The target was a phage protein from Burkholderiaceae, or possibly one domain of it.

Target sequence: MSLTSLQAEHVAKVYPECRAEMTGYLKGSAQVVIYRQDECGDDVPPYAIRVEGTDFWIDCCATPEDARKRAEMLGLMVLKVQG

Starting antibody Fv, numbered sequentially along each chain: VH: EVQLVQSGAEVKKPGASVKVSCKASGYGSILTSAYWVRQAPGQGLEWIGEIFKNLGITNFNEKFKSRATLTVDTSTSTAYLELSSLRSEDTAVYYCARFNGKFYWGQGTLVTVSS VL: DIQMTQSPSSLSASVGDRVTITCKASQNIETYLAWFQQKPGKAPKGLIRSASILESGVPSRFSGSGSGTDFTLTISSLQPEDFATYYCQQAYSDESTFGQGTKVEIK

Computed backbone of the complex, before any changes:
């Protein structure tokens, strides 16, 4: 199953070590949790998108609503929002 | 927030096997993937392989493929590298690593192979 | 596999100097290139991801550029704490590879 244009663009932005793992979760339409990460730097948005049952980070956004929209645009299923 | 803590140094004879552990800690951490790198004394970094257990994917440096086994025990958040048929040139510091918003590296495990 | 060749293998520079390290891939890797810093006796530390994106907490004097096959790490004003070995790494292919490293020594 091929990635959408948005998914492919997202994969291109990640760390080299994450390319294969990110592609796998996007192709599989992974289930995700949105949570607040307060221990990031000033220039890092506080709401992270994490694959459910794992420690894998997809992206982060300024608000929980933006994070939900981002996850849905990437074809991911938001299970819950925490924080 | 994630800390990777590796098992202690090991001394092995040629032909033996070694199993290095890498435990993730941090509030609520669940480790399902890991990367492995080694560094022989005075040498550069050498990529060994990676495992993405939740995806069922394991990728290896071809050099190690026949001798290396990567596993993850998600119930204990511990990744393992097992390297068999050890030779003296396998003497190195072995690192586990994980990306979760940034790169996290274990402290390294020295494996010494000598007769 | 994809070979990553760093230049130079080592260099000496003074505090305040501009330092440039290059990394060349044997084939097009787009921007799937990271830079790491390693100090003696320590685990490596991530500096740059996706060829040009600075890791959180890395000083702004570090920058990365390039795409395709030719990549550069620049330290705009070398500081004493920048004494280290620097590595590039590609993960474009399933078999990731590191460059051989560049040792930076302070005069």
């Amino acid at each position: 199953m091929s990635l959408t244009s948005l998914q492919a663009e997202h994969v291109a932005k990640v760390y080299p070590e994450c390319r294969a793992e990110m592609t796998g979760y996007l192709k599989g339409s992974a289930q995700v949790v949105i949570y607040r990460q307060d221990e990031c730097g000033d220039d890092v948005p506080p709401y992270a998108i994490r694959v459910e049952g794992t420690d894998f980070w997809i992206d982060c956004c300024a608000t929980p609503e933006d994070a939900r929209k981002r996850a849905e645009m990437l074809g991911l299923m938001v299970l819950k929002v925490q924080g | 927030e994630v800390q990777l803590v590796q098992s202690g140094a090991e001394v092995k004879k040629p032909g033996a096997s070694v199993k290095v552990s890498c435990k993730a800690s941090g509030y609520g951490s669940i480790l399902t993937s890991a990367y492995w790198v080694r560094q022989a004394p005075g040498q550069g970094l050498e990529w060994i392989g990676e495992i993405f257990k939740n995806l069922g994917i394991t990728n290896f440096n071809e050099k190690f493929k026949s001798r290396a086994t990567l596993t993850v025990d998600t119930s204990t958040s511990t990744a393992y590298l097992e390297l068999s048929s050890l030779r003296s040139e396998d003497t190195a510091v072995y690192y586990c690593a994980r990306f979760n918003g940034k790169f996290y590296w274990g402290q390294g495990t020295l494996v010494t192979v000598s007769s | 596999d994809i070979q990553m060749t760093q230049s130079p293998s080592s260099l000496s520079a003074s505090v305040g100097d501009r330092v440039t390290i290059t990394c060349k891939a044997s084939q097009n890797i787009e921007t799937y290139l990271a830079w790491f810093q390693q100090k003696p006796g320590k685990a490596p530390k991530g500096l740059i991801r996706s060829a040009s994106i600075l890791e959180s907490g890395v000083p702004s004097r570090f920058s990365g550029s390039g795409s395709g096959t030719d990549f550069t790490l620049t330290i705009s004003s070398l500081q004493p704490e920048d004494f280290a070995t620097y590595y590039c790494q590609q993960a474009y292919s399933d078999e990731s590879t590191f460059g051989q490293g560049t040792k930076v020594e302070i005069k």

All structures and binding outcomes here came from computational prediction, not from measurement.

The first mutant was heavy L31I+F52G+R98T. Heavy L31 had grazed target D55, heavy F52 lay against target A20 and E21, and heavy R98 formed salt bridges with target E21 and D55. The combination was predicted to be unfavorable for binding. It could not be placed reliably on the target, perhaps because it gave up both an aromatic surface and a positive charge.

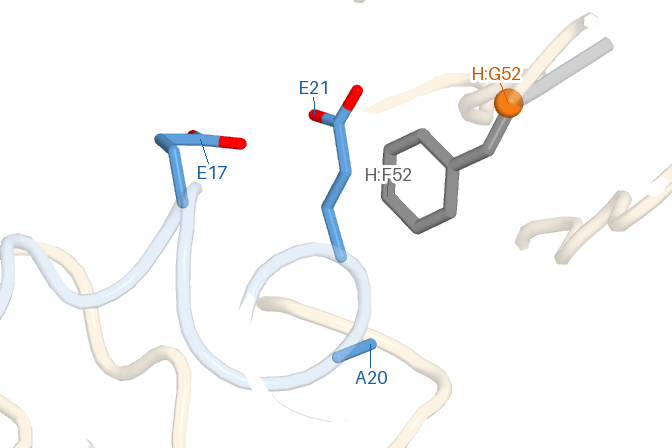
Heavy F52G laid onto the earlier pose near target E17, A20 and E21, with the old side chain gray, the new orange and the target blue. Each close-up shows one of several predicted models, with close polar atoms joined by dashes; the discussion ignores those that don't recur across predictions.

Heavy S33R+L55F replaced a serine hydrogen-bonded to target E21 and a leucine resting on target E21, G24 and Y25. In the model, these substitutions strongly disfavored binding. No dependable pose emerged; the larger side chains may have crowded this helix.

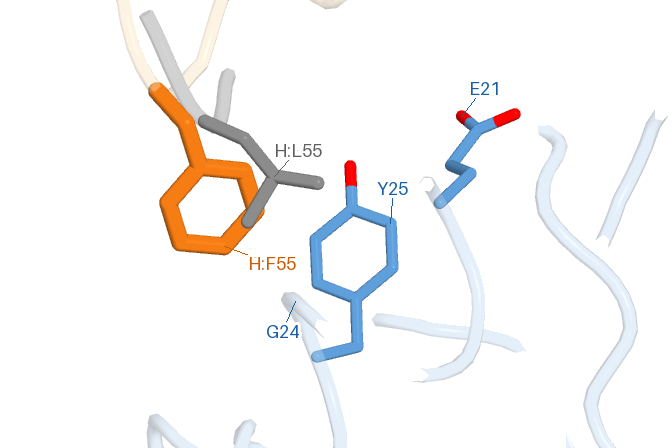
Heavy L55F laid onto the earlier pose near target E21, G24 and Y25.

Heavy T32A + light L33R changed residues that touched target T54 and, faintly, P16, respectively. Judged against the current lead, still the starting design, it diminished predicted binding. The alanine kept its contact, while the arginine found no steady partner and may have disturbed the light chain's own packing.

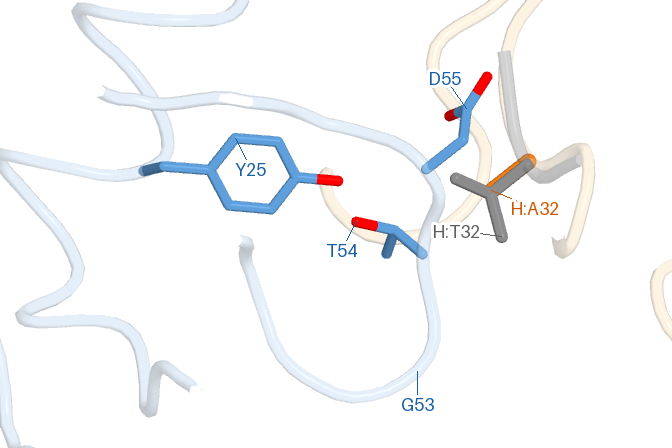
Heavy T32A near target Y25, G53, T54 and D55.

Next came heavy N100K+F103R, in CDR-H3. The asparagine had hydrogen-bonded to the backbone of target D55, and the phenylalanine lay against target Y15 and E17. The pair was computed to be favorable for binding and became the current lead. Heavy K100 formed a salt bridge with target E39 and leaned on W57, while heavy R103 paired with target E17 and kept the Y15 contact. Heavy K102 also reached target C40 and D43. Long, basic side chains probably suited a surface that mixes carboxylates with aromatic rings.

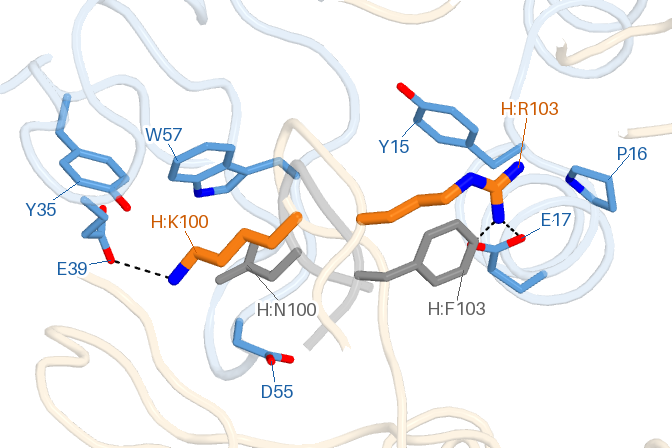
Heavy N100K+F103R near target Y15, E17, E39, D55 and W57.

In heavy K53P+F99Y + light T31I, the lysine had no steady target contact, the phenylalanine sat against target Y15 and C18, and the threonine brushed target A12. These changes strongly disfavored modelled binding. The tyrosine added target W57 and the isoleucine settled against A12, but contacts with target E39, C40 and D55 were lost elsewhere. The proline may have strained CDR-H2.

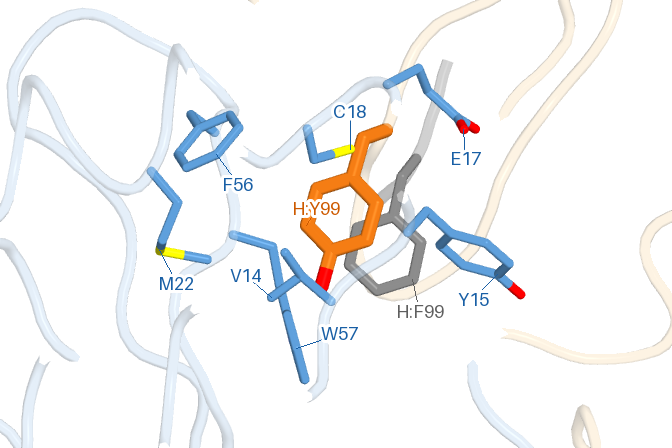
Heavy F99Y near target Y15, C18 and W57.

Heavy S29P+F99Y + light S56I paired the same tyrosine with changes to a heavy serine against target D55 and a light serine skimming target D43. Relative to the current lead, it reduced predicted binding. The proline added target R50 and T54, the tyrosine again reached W57, and the isoleucine stayed peripheral, so the contacts did not explain the decline.

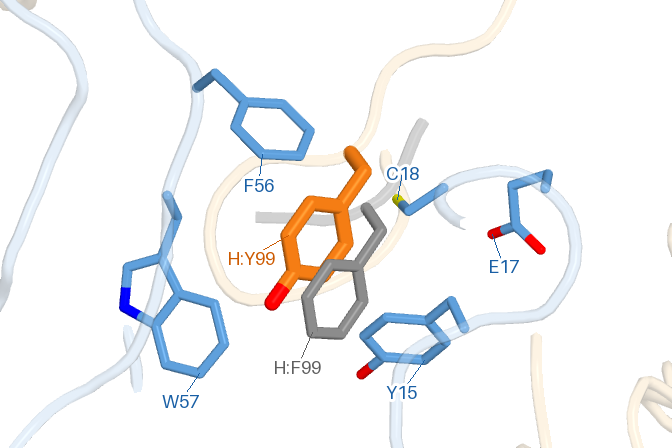
Heavy F99Y near target Y15, C18, F56 and W57.

Heavy F99Y + light T31I revisited the residues by target Y15, C18 and A12, this time without a proline. The pair was predicted to be unfavorable for binding. The tyrosine extended to target F56 and W57 and the isoleucine met A12, but heavy T32 lost its hydrogen bonds to target D55 and heavy K100 left W57, which may have outweighed the gains. The milder decline suggested that heavy K53P had carried its own cost.

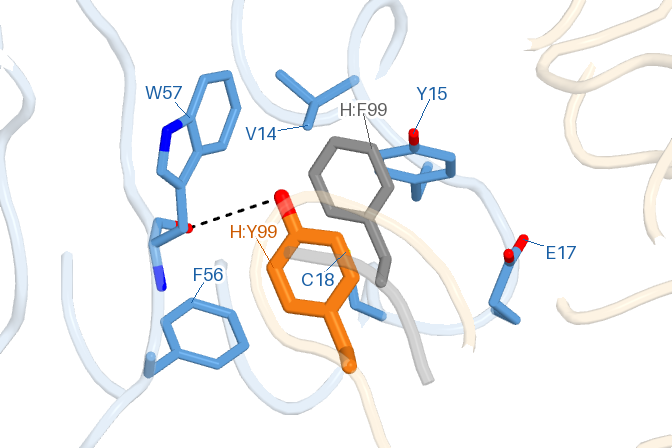
Heavy F99Y near target Y15, E17, C18, F56 and W57.

Heavy S29D+L31S+R103T altered two residues beside target D55 and the arginine that engaged target Y15 and E17. These substitutions sharply disfavored computed binding. The aspartate paired with target R50 and the serine hydrogen-bonded to D55, but the threonine offered E17 only a hydrogen bond, and contacts with target E39 and C40 fell away. Making the binder more negative probably worked against this acidic surface.

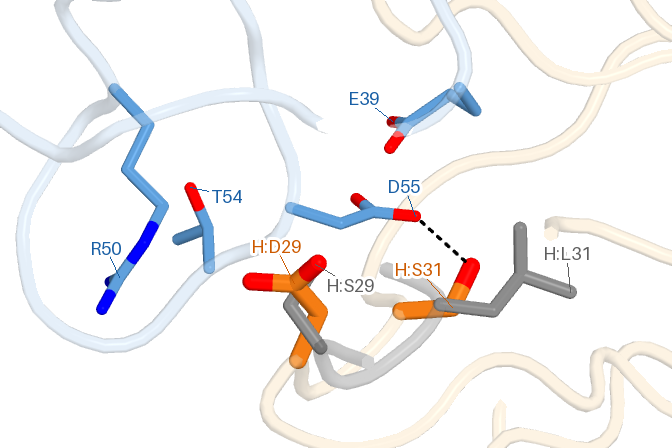
Heavy S29D+L31S near target R50, T54 and D55.

In heavy L31A+S33R + light R49V, the leucine had grazed target D55, the serine hydrogen-bonded to target E21, and the arginine held the target K13 backbone and touched Y15. Against the current lead, predicted binding fell steeply. As with the earlier heavy S33R mutant, no reliable pose was found, hinting that arginine was too large there, though it was never tested alone.

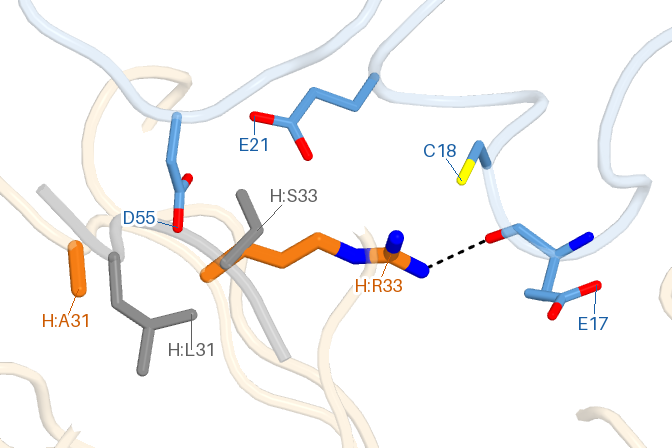
Heavy S33R+L31A near target E17, C18, E21 and D55.

Heavy I30H+F99Y+R103Y changed a residue whose backbone bonded to target D55, along with those contacting target Y15, C18 and E17. It was modelled as highly unfavorable for binding. The pose became uncertain, and removing the charge opposite target E17 was one plausible cause.

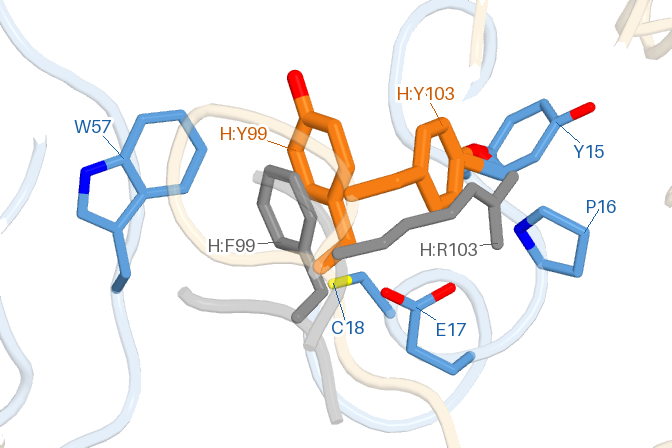
Heavy F99Y+R103Y near target Y15, E17, C18 and W57.

Light T31V+S93L replaced the threonine brushing target A12 and a serine with a backbone hydrogen bond to target R19. Its predicted influence on binding was roughly neutral, and it was not kept. Both new residues made only glancing contact, and light D94 lost its salt bridge to target R19, suggesting that this edge of the interface was forgiving.

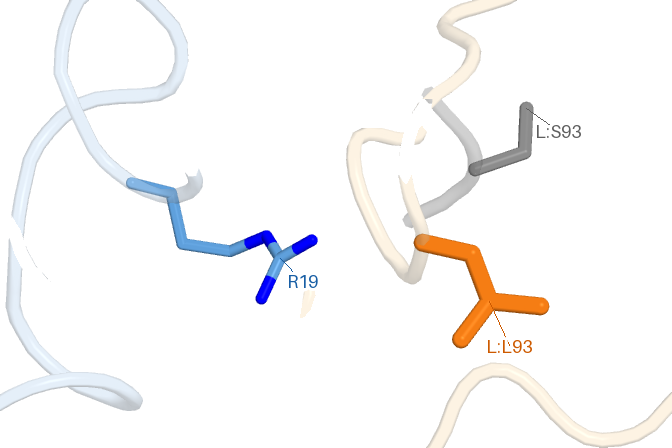
Light S93L near target R19.

In heavy Y104N + light A91V, the tyrosine had rested on target C40, while the alanine touched target P16 and made a backbone hydrogen bond to R19. Computed binding was essentially unchanged, so the current lead stayed. The asparagine lost contact and the valine lay against target P16 and E17; losses and gains may have balanced.

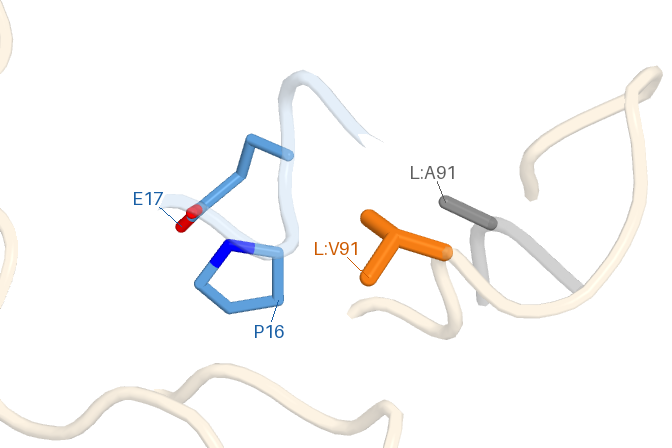
Light A91V near target P16 and E17.

Heavy S33G+Y35K+F99Y replaced the serine bonded to target E21, the tyrosine against target E17, and the phenylalanine by target Y15 and C18. It was predicted to be favorable for binding and became the current lead. The glycine just grazed target D55, the lysine hydrogen-bonded to the E17 backbone, and the new tyrosine kept the phenylalanine's partners. Since heavy F99Y had so far appeared only in poorer mutants, its companions may have supplied room or useful charge, but none could be credited individually.

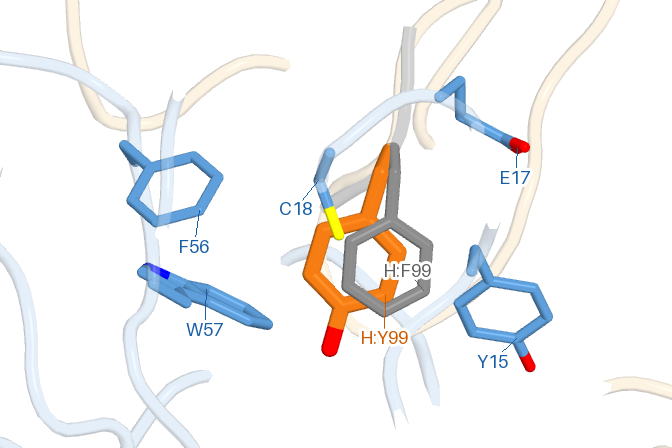
Heavy F99Y near target Y15, E17, C18, F56 and W57.

Heavy R98K + light R49S changed the arginine bridging target E21 and D55 and the one holding the target K13 backbone. Together they strongly disfavored modelled binding. The lysine paired only with target D55, and the serine kept Y15 but lost the backbone bond. Arginine's reach and broad hydrogen-bonding head probably mattered at one or both sites.

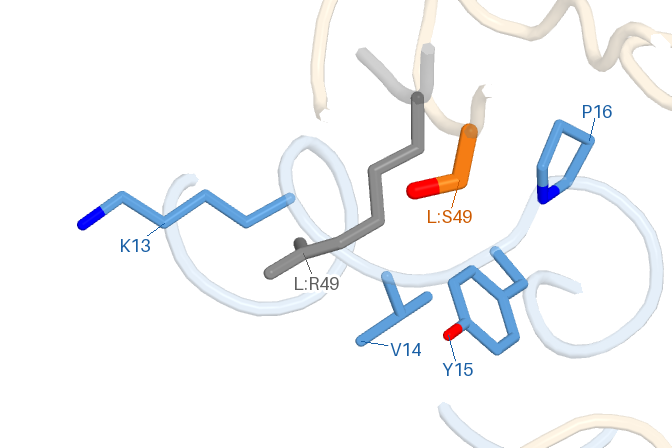
Light R49S near target K13, V14, Y15 and P16.

Heavy R98G+G101N altered that same bridging arginine and a glycine lying loosely by target Y15, V44 and W57. Compared with the current lead, it greatly diminished predicted binding. No trustworthy pose remained, consistent with lost salt bridges, although asparagine may also have fitted poorly in a small hydrophobic recess.

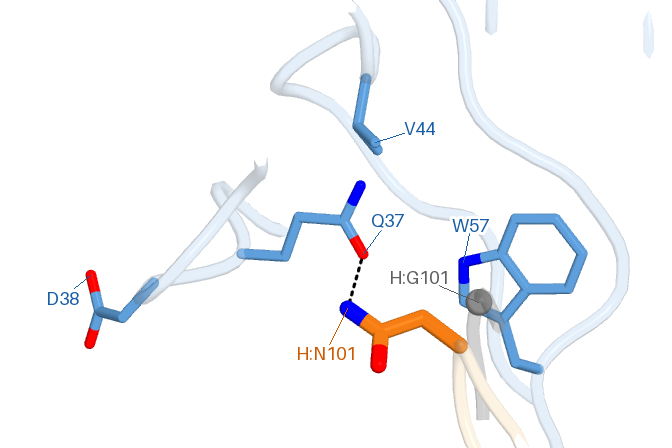
Heavy G101N near target Q37, D38, V44 and W57.

Heavy G101A + light T31I changed the glycine by target Y15, V44 and W57 and the threonine brushing target A12. The pair was computed to be favorable for binding and was kept. The alanine's methyl nestled against those same residues and the isoleucine against A12. Heavy K100 gained a hydrogen bond to the target D55 backbone and heavy Y104 one to target E39, while backbone bonds from heavy I30, light A91 and light S93 were lost. Filling the recess was the likelier explanation, given the earlier showing of light T31I, but neither substitution was isolated.

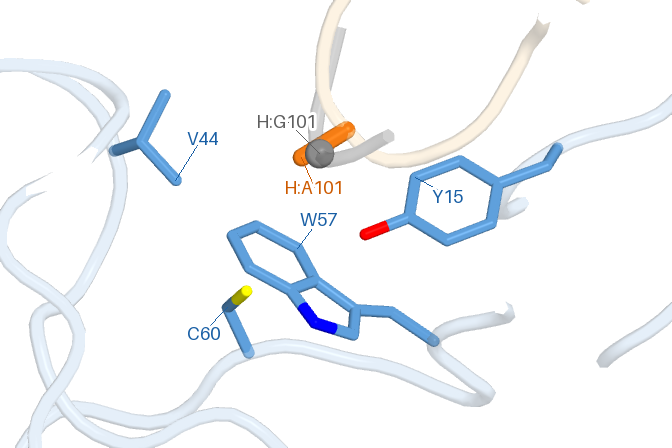
Heavy G101A near target Y15, V44, W57 and C60.

That mutant was the best overall, carrying heavy S33G+Y35K+F99Y+N100K+G101A+F103R and light T31I. Its predicted binding was far better than the start's, with a confidently modelled interface.

Final sequence: VH: EVQLVQSGAEVKKPGASVKVSCKASGYGSILTGAKWVRQAPGQGLEWIGEIFKNLGITNFNEKFKSRATLTVDTSTSTAYLELSSLRSEDTAVYYCARYKAKRYWGQGTLVTVSS VL: DIQMTQSPSSLSASVGDRVTITCKASQNIEIYLAWFQQKPGKAPKGLIRSASILESGVPSRFSGSGSGTDFTLTISSLQPEDFATYYCQQAYSDESTFGQGTKVEIK

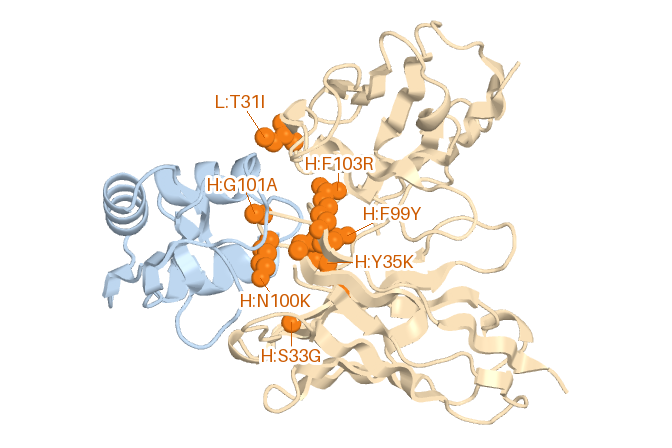
The final complex, with the target pale blue, the binder pale orange and side chains differing from the start as orange spheres.

Overall, the predictions favored a basic CDR-H3 facing the target's acidic residues: heavy R98 for target E21 and D55, heavy K100 for E39, and heavy R103 for E17, with heavy K35 at the E17 backbone. They also favored snug nonpolar contacts, with a small alanine at heavy 101 against target Y15, V44 and W57, and heavy F52 and L55 along the helix bearing E21. On the light chain, Y32 and I31 covered target A12, and R49 appeared worth keeping. Tyrosine at heavy 99 and isoleucine at light 31 succeeded only in certain company. The combinations to avoid, by these predictions, were those that replaced heavy R98, heavy R103 or light R49, put arginine at heavy or light 33, or introduced proline at heavy 29 or 53.